User: The target is a hemerythrin-like metal-binding protein from Pseudodesulfovibrio.

Target sequence: MTEQLLWTETSSVGVESIDEQHKQIVEIANRLFREIVRDTGVESIFEILDEMARYAEQHFAYEENLLKEHGFPSDKLKQHLAEHQALTAQVHDFIQKARLDNDLIDLEVYDFLRDWMNDHLSRTDKEYALFLSSRGVR

Starting minibinder: MEEVIKYLRTIKGLTELDFSMLVQLYEKYKNGELKKGSLPFKLFVHLIEKYGIDNHPFFAEVIREAKQ

Predicted complex (target, then binder):
């Protein structure tokens, strides 16, 4: 099985604590994908989505505080905050919709998580990884 | 496994995640383990349509079953 295809060496931002949190997010997403294939029931999907939402919020707060502590440019920080707020709102929306109509959770959640993981881990991380590295953050 | 999996590897723009999911769902479908109308069956149909692979005879059969 190719459950770890979403994590590669290029996903690393060079900060151990952030890389570890990204690996946890990938693991939660892979669990969700496995549960969809196993068809174990919609409630297991909700539980994993709740776990994802809580962990993502904690991770975003950690990331934002770390960037603030090291003086990350405020304009770029606003862009990251907006992306995090959009992700959080979308996950919350999926959970609410799923409790009303289980059919929507199947397709929209899969597409959303796939796209978000590719975008967050590969695009936005490069910019702040260079910044943190220049400040000697590990 | 073989012919269908080789076909999937020729599809332009197929992400690693979607490839992995298509292979897993193909195996469940082939083994009779993919219930019509179930969450994984709906995902299988969704991915087939997304990549336009329902012109392949195997995937065309999956789509035909989904419409019944």
């Amino acid at each position: 099985m190719t459950e770890q295809l979403l994590w590669t060496e290029t996903s690393s931002v060079g900060v151990e604590s952030i890389d570890e949190q990204h690996k946890q997010i990938v693991e939660i997403a892979n669990r969700l994908f496995r549960e969809i294939v196993r068809d174990t029931g919609v409630e297991s999907i909700f539980e994993i989505l709740d776990e994802m939402a809580r962990y993502a919020e904690q991770h975003f707060a950690y990331e934002e505080n770390l960037l603030k502590e090291h003086g990350f440019p405020s304009d770029k920080l606003k862009q990251h905050l907006a992306e995090h707020q959009a992700l959080t709102a979308q996950v919350h929306d999926f959970i609410q919709k799923a409790r009303l109509d289980n059919d929507l959770i199947d397709l929209e959640v899969y597409d959303f998580l796939r796209d978000w993981m590719n975008d967050h881990l590969s695009r936005t991380d490069k910019e702040y990884a260079l910044f943190l590295s220049s400040r000697g953050v590990r | 496994m073989e012919e269908v999996i080789k076909y999937l590897r020729t599809i332009k723009g197929l992400t690693e995640l979607d490839f992995s999911m298509l292979v897993q769902l193909y195996e469940k479908y082939k083994n009779g383990e993919l219930k019509k109308g179930s969450l994984p069956f709906k995902l299988f149909v969704h991915l087939i349509e997304k990549y336009g692979i329902d012109n392949h005879p195997f995937f065309a059969e999956v789509i035909r079953e989904a419409k019944q």

All structures and outcomes here are predicted, not measured.

What happens with arginine in place of the binder's Leu17 and glycine in place of Leu43?

Model: Leu17 rests against target Phe33, Tyr110 and Arg114, and Leu43 against target Leu107 and Tyr110. The mutant is expected to reduce affinity sharply. No reliable complex emerges, probably because two hydrophobic contacts go at once.

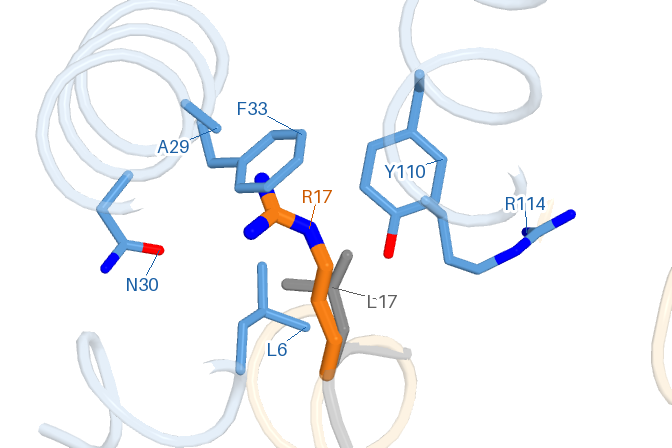
Arginine (orange) in place of Leu17 (gray), overlaid on the earlier pose, with target Phe33, Tyr110 and Arg114 (blue). Here and below, any dashes link polar atoms that lie close in one sampled model; some don't hold up in repeat predictions, and the text doesn't count them.

User: And isoleucine in place of Leu17?

Model: Replacing that same leucine, on the binder's second helix, is expected to enhance affinity, making this mutant the incumbent. Ile17 keeps the old partners, adds target Leu5 and gains a backbone hydrogen bond to target Tyr110. Its branching may fit this largely hydrophobic patch better.

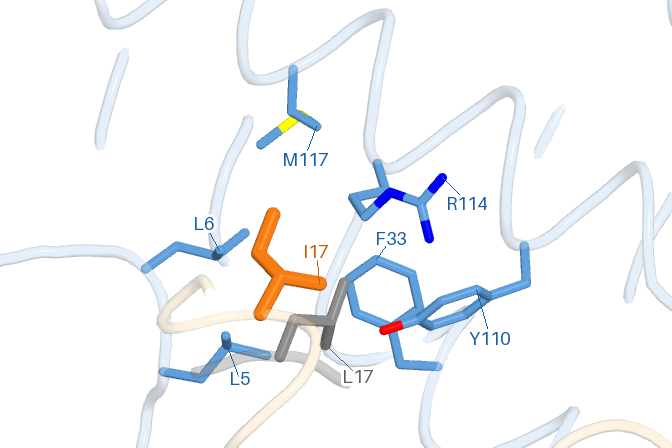
Isoleucine in place of Leu17, with target Leu5, Phe33, Tyr110 and Arg114.

User: Leucine in place of Asp18, with aspartate in place of Gln24?

Model: Asp18 hydrogen-bonds to target Tyr110 and forms a salt bridge with target Arg114; Gln24 grazes target Val37. The pair underperforms badly in silico, with no dependable binding mode. Leucine cannot make either polar interaction, though both mutations could contribute.

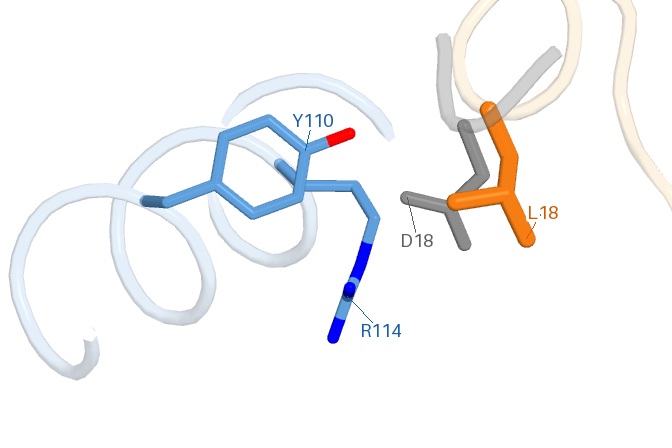
Leucine in place of Asp18, overlaid on the earlier pose, with target Tyr110 and Arg114.

User: What about just methionine in place of Asp18?

Model: The same hydrogen bond and salt bridge are at stake. Expected affinity falls steeply, and again no convincing complex forms. This isolates position 18 and suggests that hydrophobic bulk cannot replace its carboxylate.

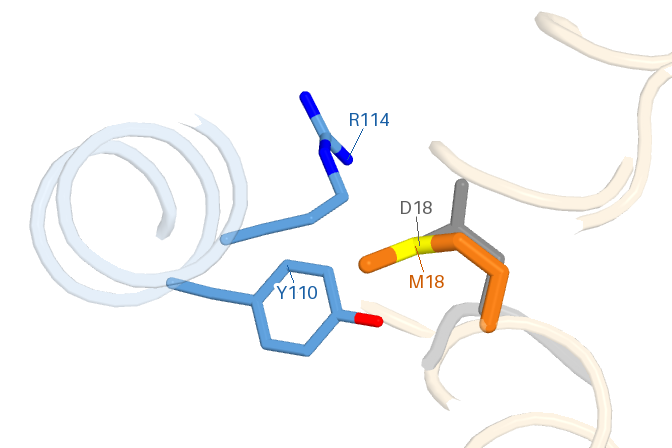
Methionine in place of Asp18, overlaid on the earlier pose, with target Tyr110 and Arg114.

User: Aspartate in place of Thr15, and arginine in place of Lys42?

Model: Thr15, in a loop, brushes target Arg114; Lys42, on the third helix, forms a salt bridge with target Asp106. This mutant outperforms in silico and becomes the incumbent. Asp15 lies against Arg114 and hydrogen-bonds to target Asn118, while Arg42 keeps the bridge. The new loop contacts plausibly help, but neither mutation is tested alone.

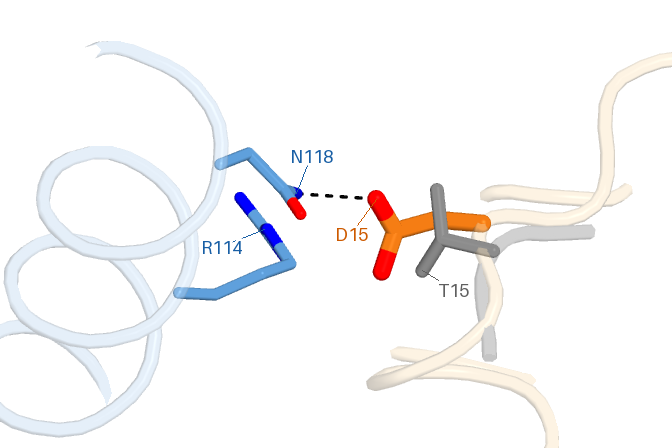
Aspartate in place of Thr15, with target Arg114 and Asn118.

User: Methionine in place of Ser38, plus leucine in place of Pro40?

Model: Loop residue Ser38 skims target Asp39, and Pro40 sits against target Val37 and Asp39. A large reduction in affinity is expected. Met38 finds no lasting partner, Leu40 keeps only Val37, and the binder shifts, losing contacts at its Asp15 and Ile17. Proline may help seat the third helix.

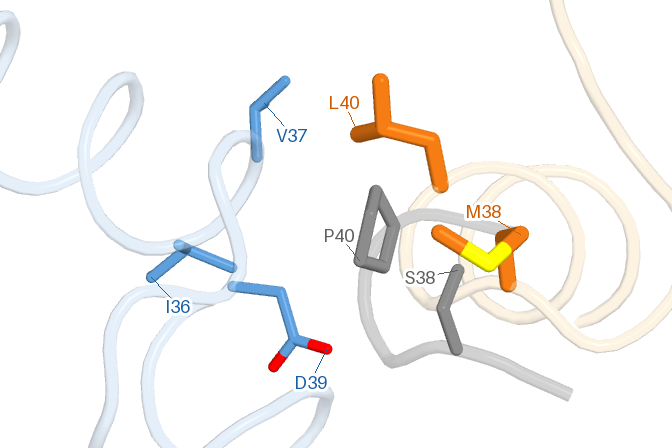
Leucine in place of Pro40 and methionine in place of Ser38, with target Ile36, Val37 and Asp39.

User: How does methionine in place of Arg42 fare?

Model: Arg42 pairs with target Asp106. The mutant underperforms in silico. Methionine only grazes target Leu107, so the lost salt bridge is the likely cost.

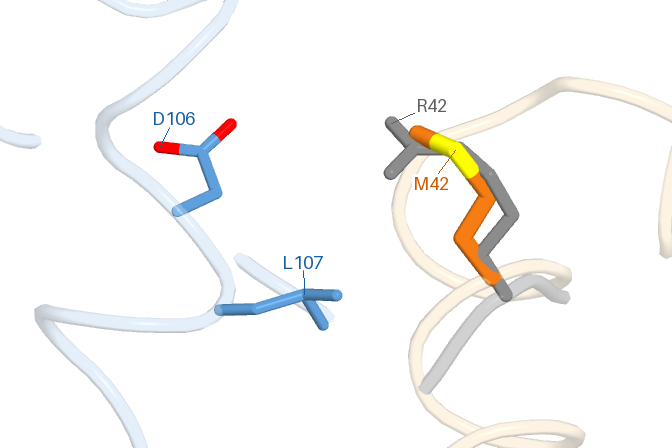
Methionine in place of Arg42, with target Asp106 and Leu107.

User: Valine in place of Leu25?

Model: Leu25 lightly touches target Val37. Expected affinity is essentially unchanged, and the incumbent stays. Valine's contact is equally faint, and gains and losses elsewhere may cancel.

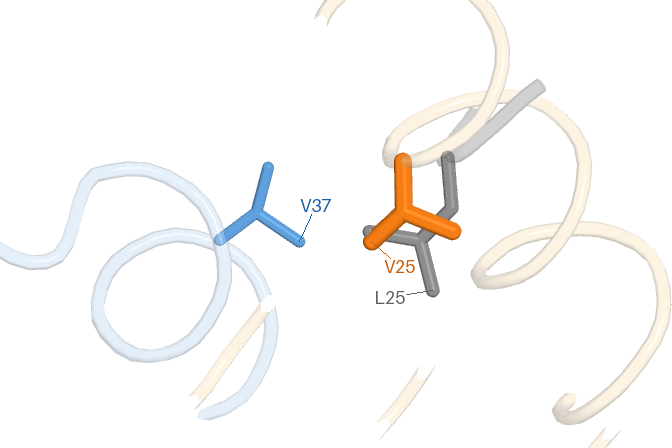
Valine in place of Leu25, with target Val37.

User: Phenylalanine in place of both Asp15 and Ser20?

Model: Asp15 engages target Arg114 and Asn118, while Ser20 skims target Gln4. The mutant roughly ties in silico and is not kept. Phe15 still meets Arg114 but loses the hydrogen bond; Phe20 reaches target Leu5, and binder Ile17 adds target Met117. Extra packing may offset lost polar contacts.

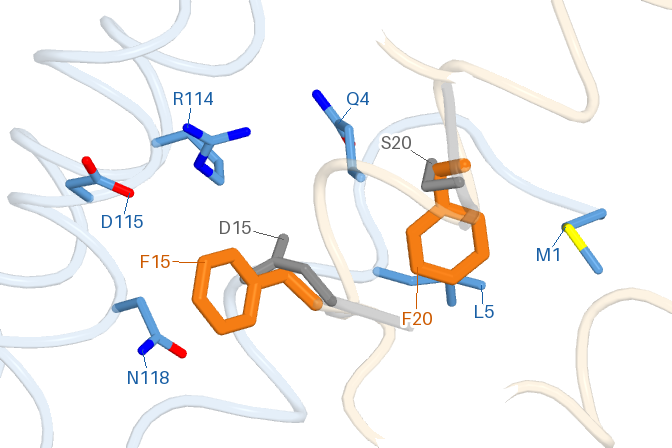
Phenylalanine in place of Asp15 and Ser20, with target Gln4, Leu5, Arg114 and Asn118.

User: Glutamate in place of Ser20, with alanine in place of Pro40?

Model: Ser20 lies at the edge of target Gln4, and Pro40 covers target Val37 and Asp39. These mutations are expected to reduce affinity greatly. Glu20 approaches the similarly charged target Glu3, and Ala40 loses Asp39. Repulsion, the missing proline or both could be responsible.

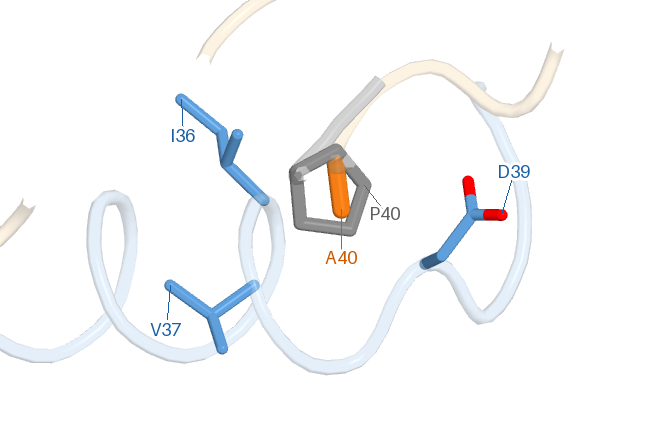
Alanine in place of Pro40, with target Ile36, Val37 and Asp39.

User: Aspartate in place of Ser20, and lysine in place of Arg42?

Model: Ser20 hardly engages target Gln4, whereas Arg42 bridges to target Asp106. In silico, this combination underperforms. Asp20 and Lys42 merely brush target Leu5 and Leu107, respectively, and packing loosens elsewhere. The missing bridge may matter, although lysine forms it in the earlier binder.

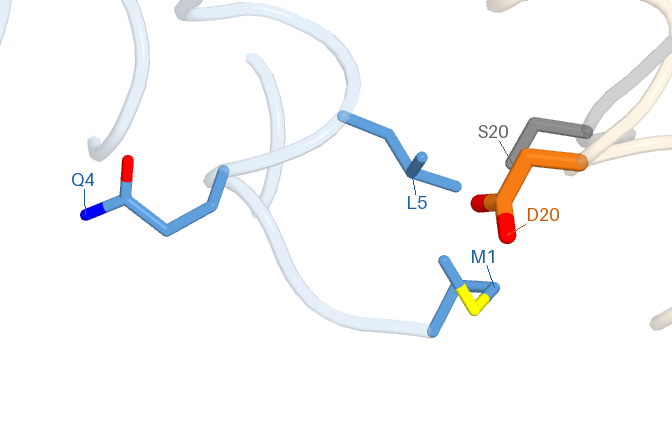
Aspartate in place of Ser20, with target Met1, Gln4 and Leu5.

User: Glutamine in place of Glu16, and isoleucine in place of Leu25?

Model: Glu16 has no stable target partner, and Leu25 just reaches target Val37. The pair is expected to enhance affinity, giving a new incumbent. Gln16 remains unengaged, but binder Ile25 and Gln24 now press against Val37, binder Lys28 hydrogen-bonds to its backbone, and binder Met21 adds target Ile36. Snugger packing here may outweigh contacts lost elsewhere, though Gln16 could also contribute.

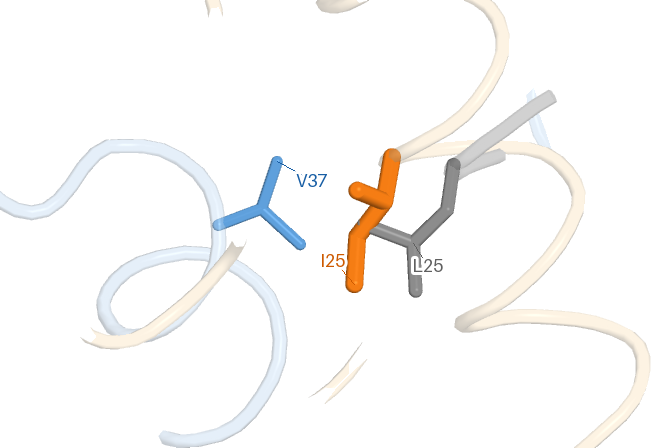
Isoleucine in place of Leu25, with target Val37.

User: What does leucine in place of Arg42 do?

Model: In this incumbent, Arg42 hydrogen-bonds to the backbone of target Ile105 and leans on target Leu107. Predicted affinity holds about level, so arginine stays. Leucine scarcely reaches Leu107. Perhaps arginine is easier to replace once it no longer bridges to target Asp106.

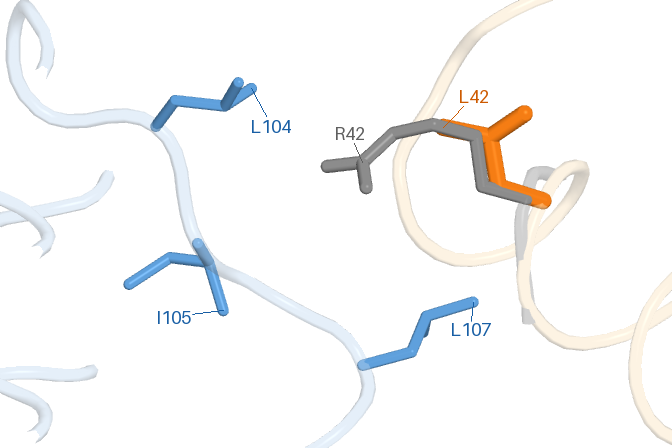
Leucine in place of Arg42, with target Leu104, Ile105 and Leu107.

User: Arginine in place of Met21?

Model: Met21 nestles among target Phe33, Ile36, Val37 and Tyr110. The mutant underperforms severely in silico and cannot be placed reliably. Burying a charge among those side chains is probably too costly.

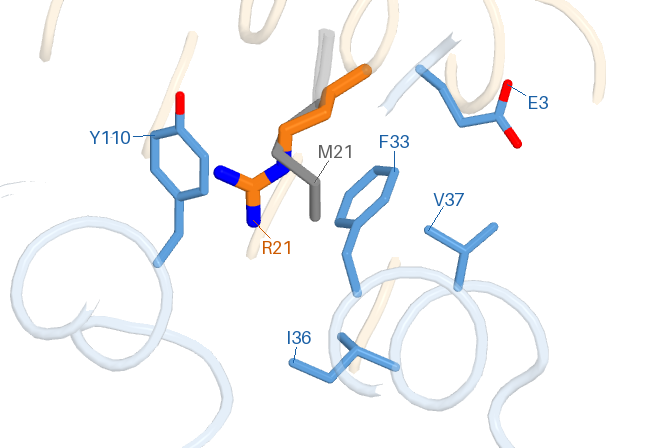
Arginine in place of Met21, overlaid on the earlier pose, with target Phe33, Ile36, Val37 and Tyr110.

User: Glutamate in place of Asp18, with lysine in place of Gln24?

Model: Asp18 holds target Tyr110 and Arg114, and Gln24 rests on target Val37. Affinity is expected to drop markedly. Glu18 preserves both polar interactions, but Lys24 only skims target Glu3 and Val37, and binder Asp15 and Ile17 lose contacts. The longer acid may displace its neighbours, though lysine could share the blame.

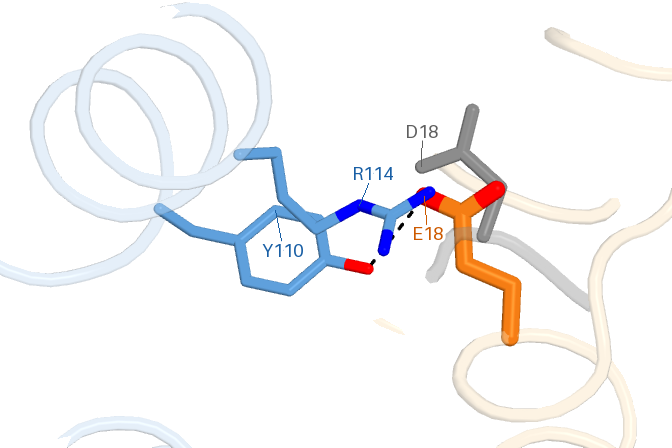
Glutamate in place of Asp18, with target Tyr110 and Arg114.

User: And threonine in place of Asp18?

Model: Asp18 supplies the hydrogen bond to target Tyr110 and the bridge to target Arg114. This mutant falls far below the incumbent in silico. Threonine hardly reaches either, and binder Arg42 loses its contacts too. Polarity without charge appears insufficient.

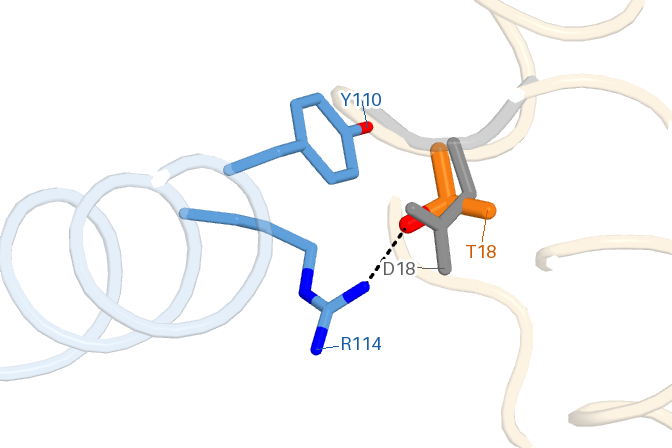
Threonine in place of Asp18, with target Tyr110 and Arg114.

User: Which design is best overall, and what does this target want?

Model: The incumbent, carrying Asp15, Gln16, Ile17, Ile25 and Arg42, far outperforms the starting binder in silico and has a confidently predicted interface.

Final sequence: MEEVIKYLRTIKGLDQIDFSMLVQIYEKYKNGELKKGSLPFRLFVHLIEKYGIDNHPFFAEVIREAKQ

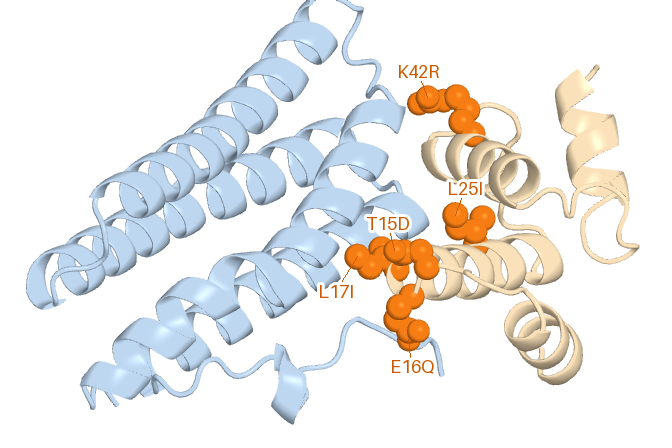
The final complex, with the target pale blue, the binder pale orange and the changed side chains as orange spheres.

The predictions favor a hydrophobic core on the binder's second helix: isoleucine at 17 and methionine at 21 against target Phe33 and Tyr110, with Ile25 on target Val37. Beside it, they favor aspartate at 18 to engage target Tyr110 and Arg114; every mutant replacing it fares much worse.

On the third helix, the favored design keeps Pro40 against target Val37 and Asp39, and Leu43 against target Leu107 and Tyr110, though neither is mutated alone. Binder His46 hydrogen-bonds to target Asp111 but is untested. Binder positions 15 and 42 suit aspartate and arginine, yet tolerate hydrophobic residues in some contexts.

The predictions argue against putting charge in the hydrophobic core or replacing Asp18 and, more tentatively, against losing Pro40 or placing an acid at binder position 20, near target Glu3.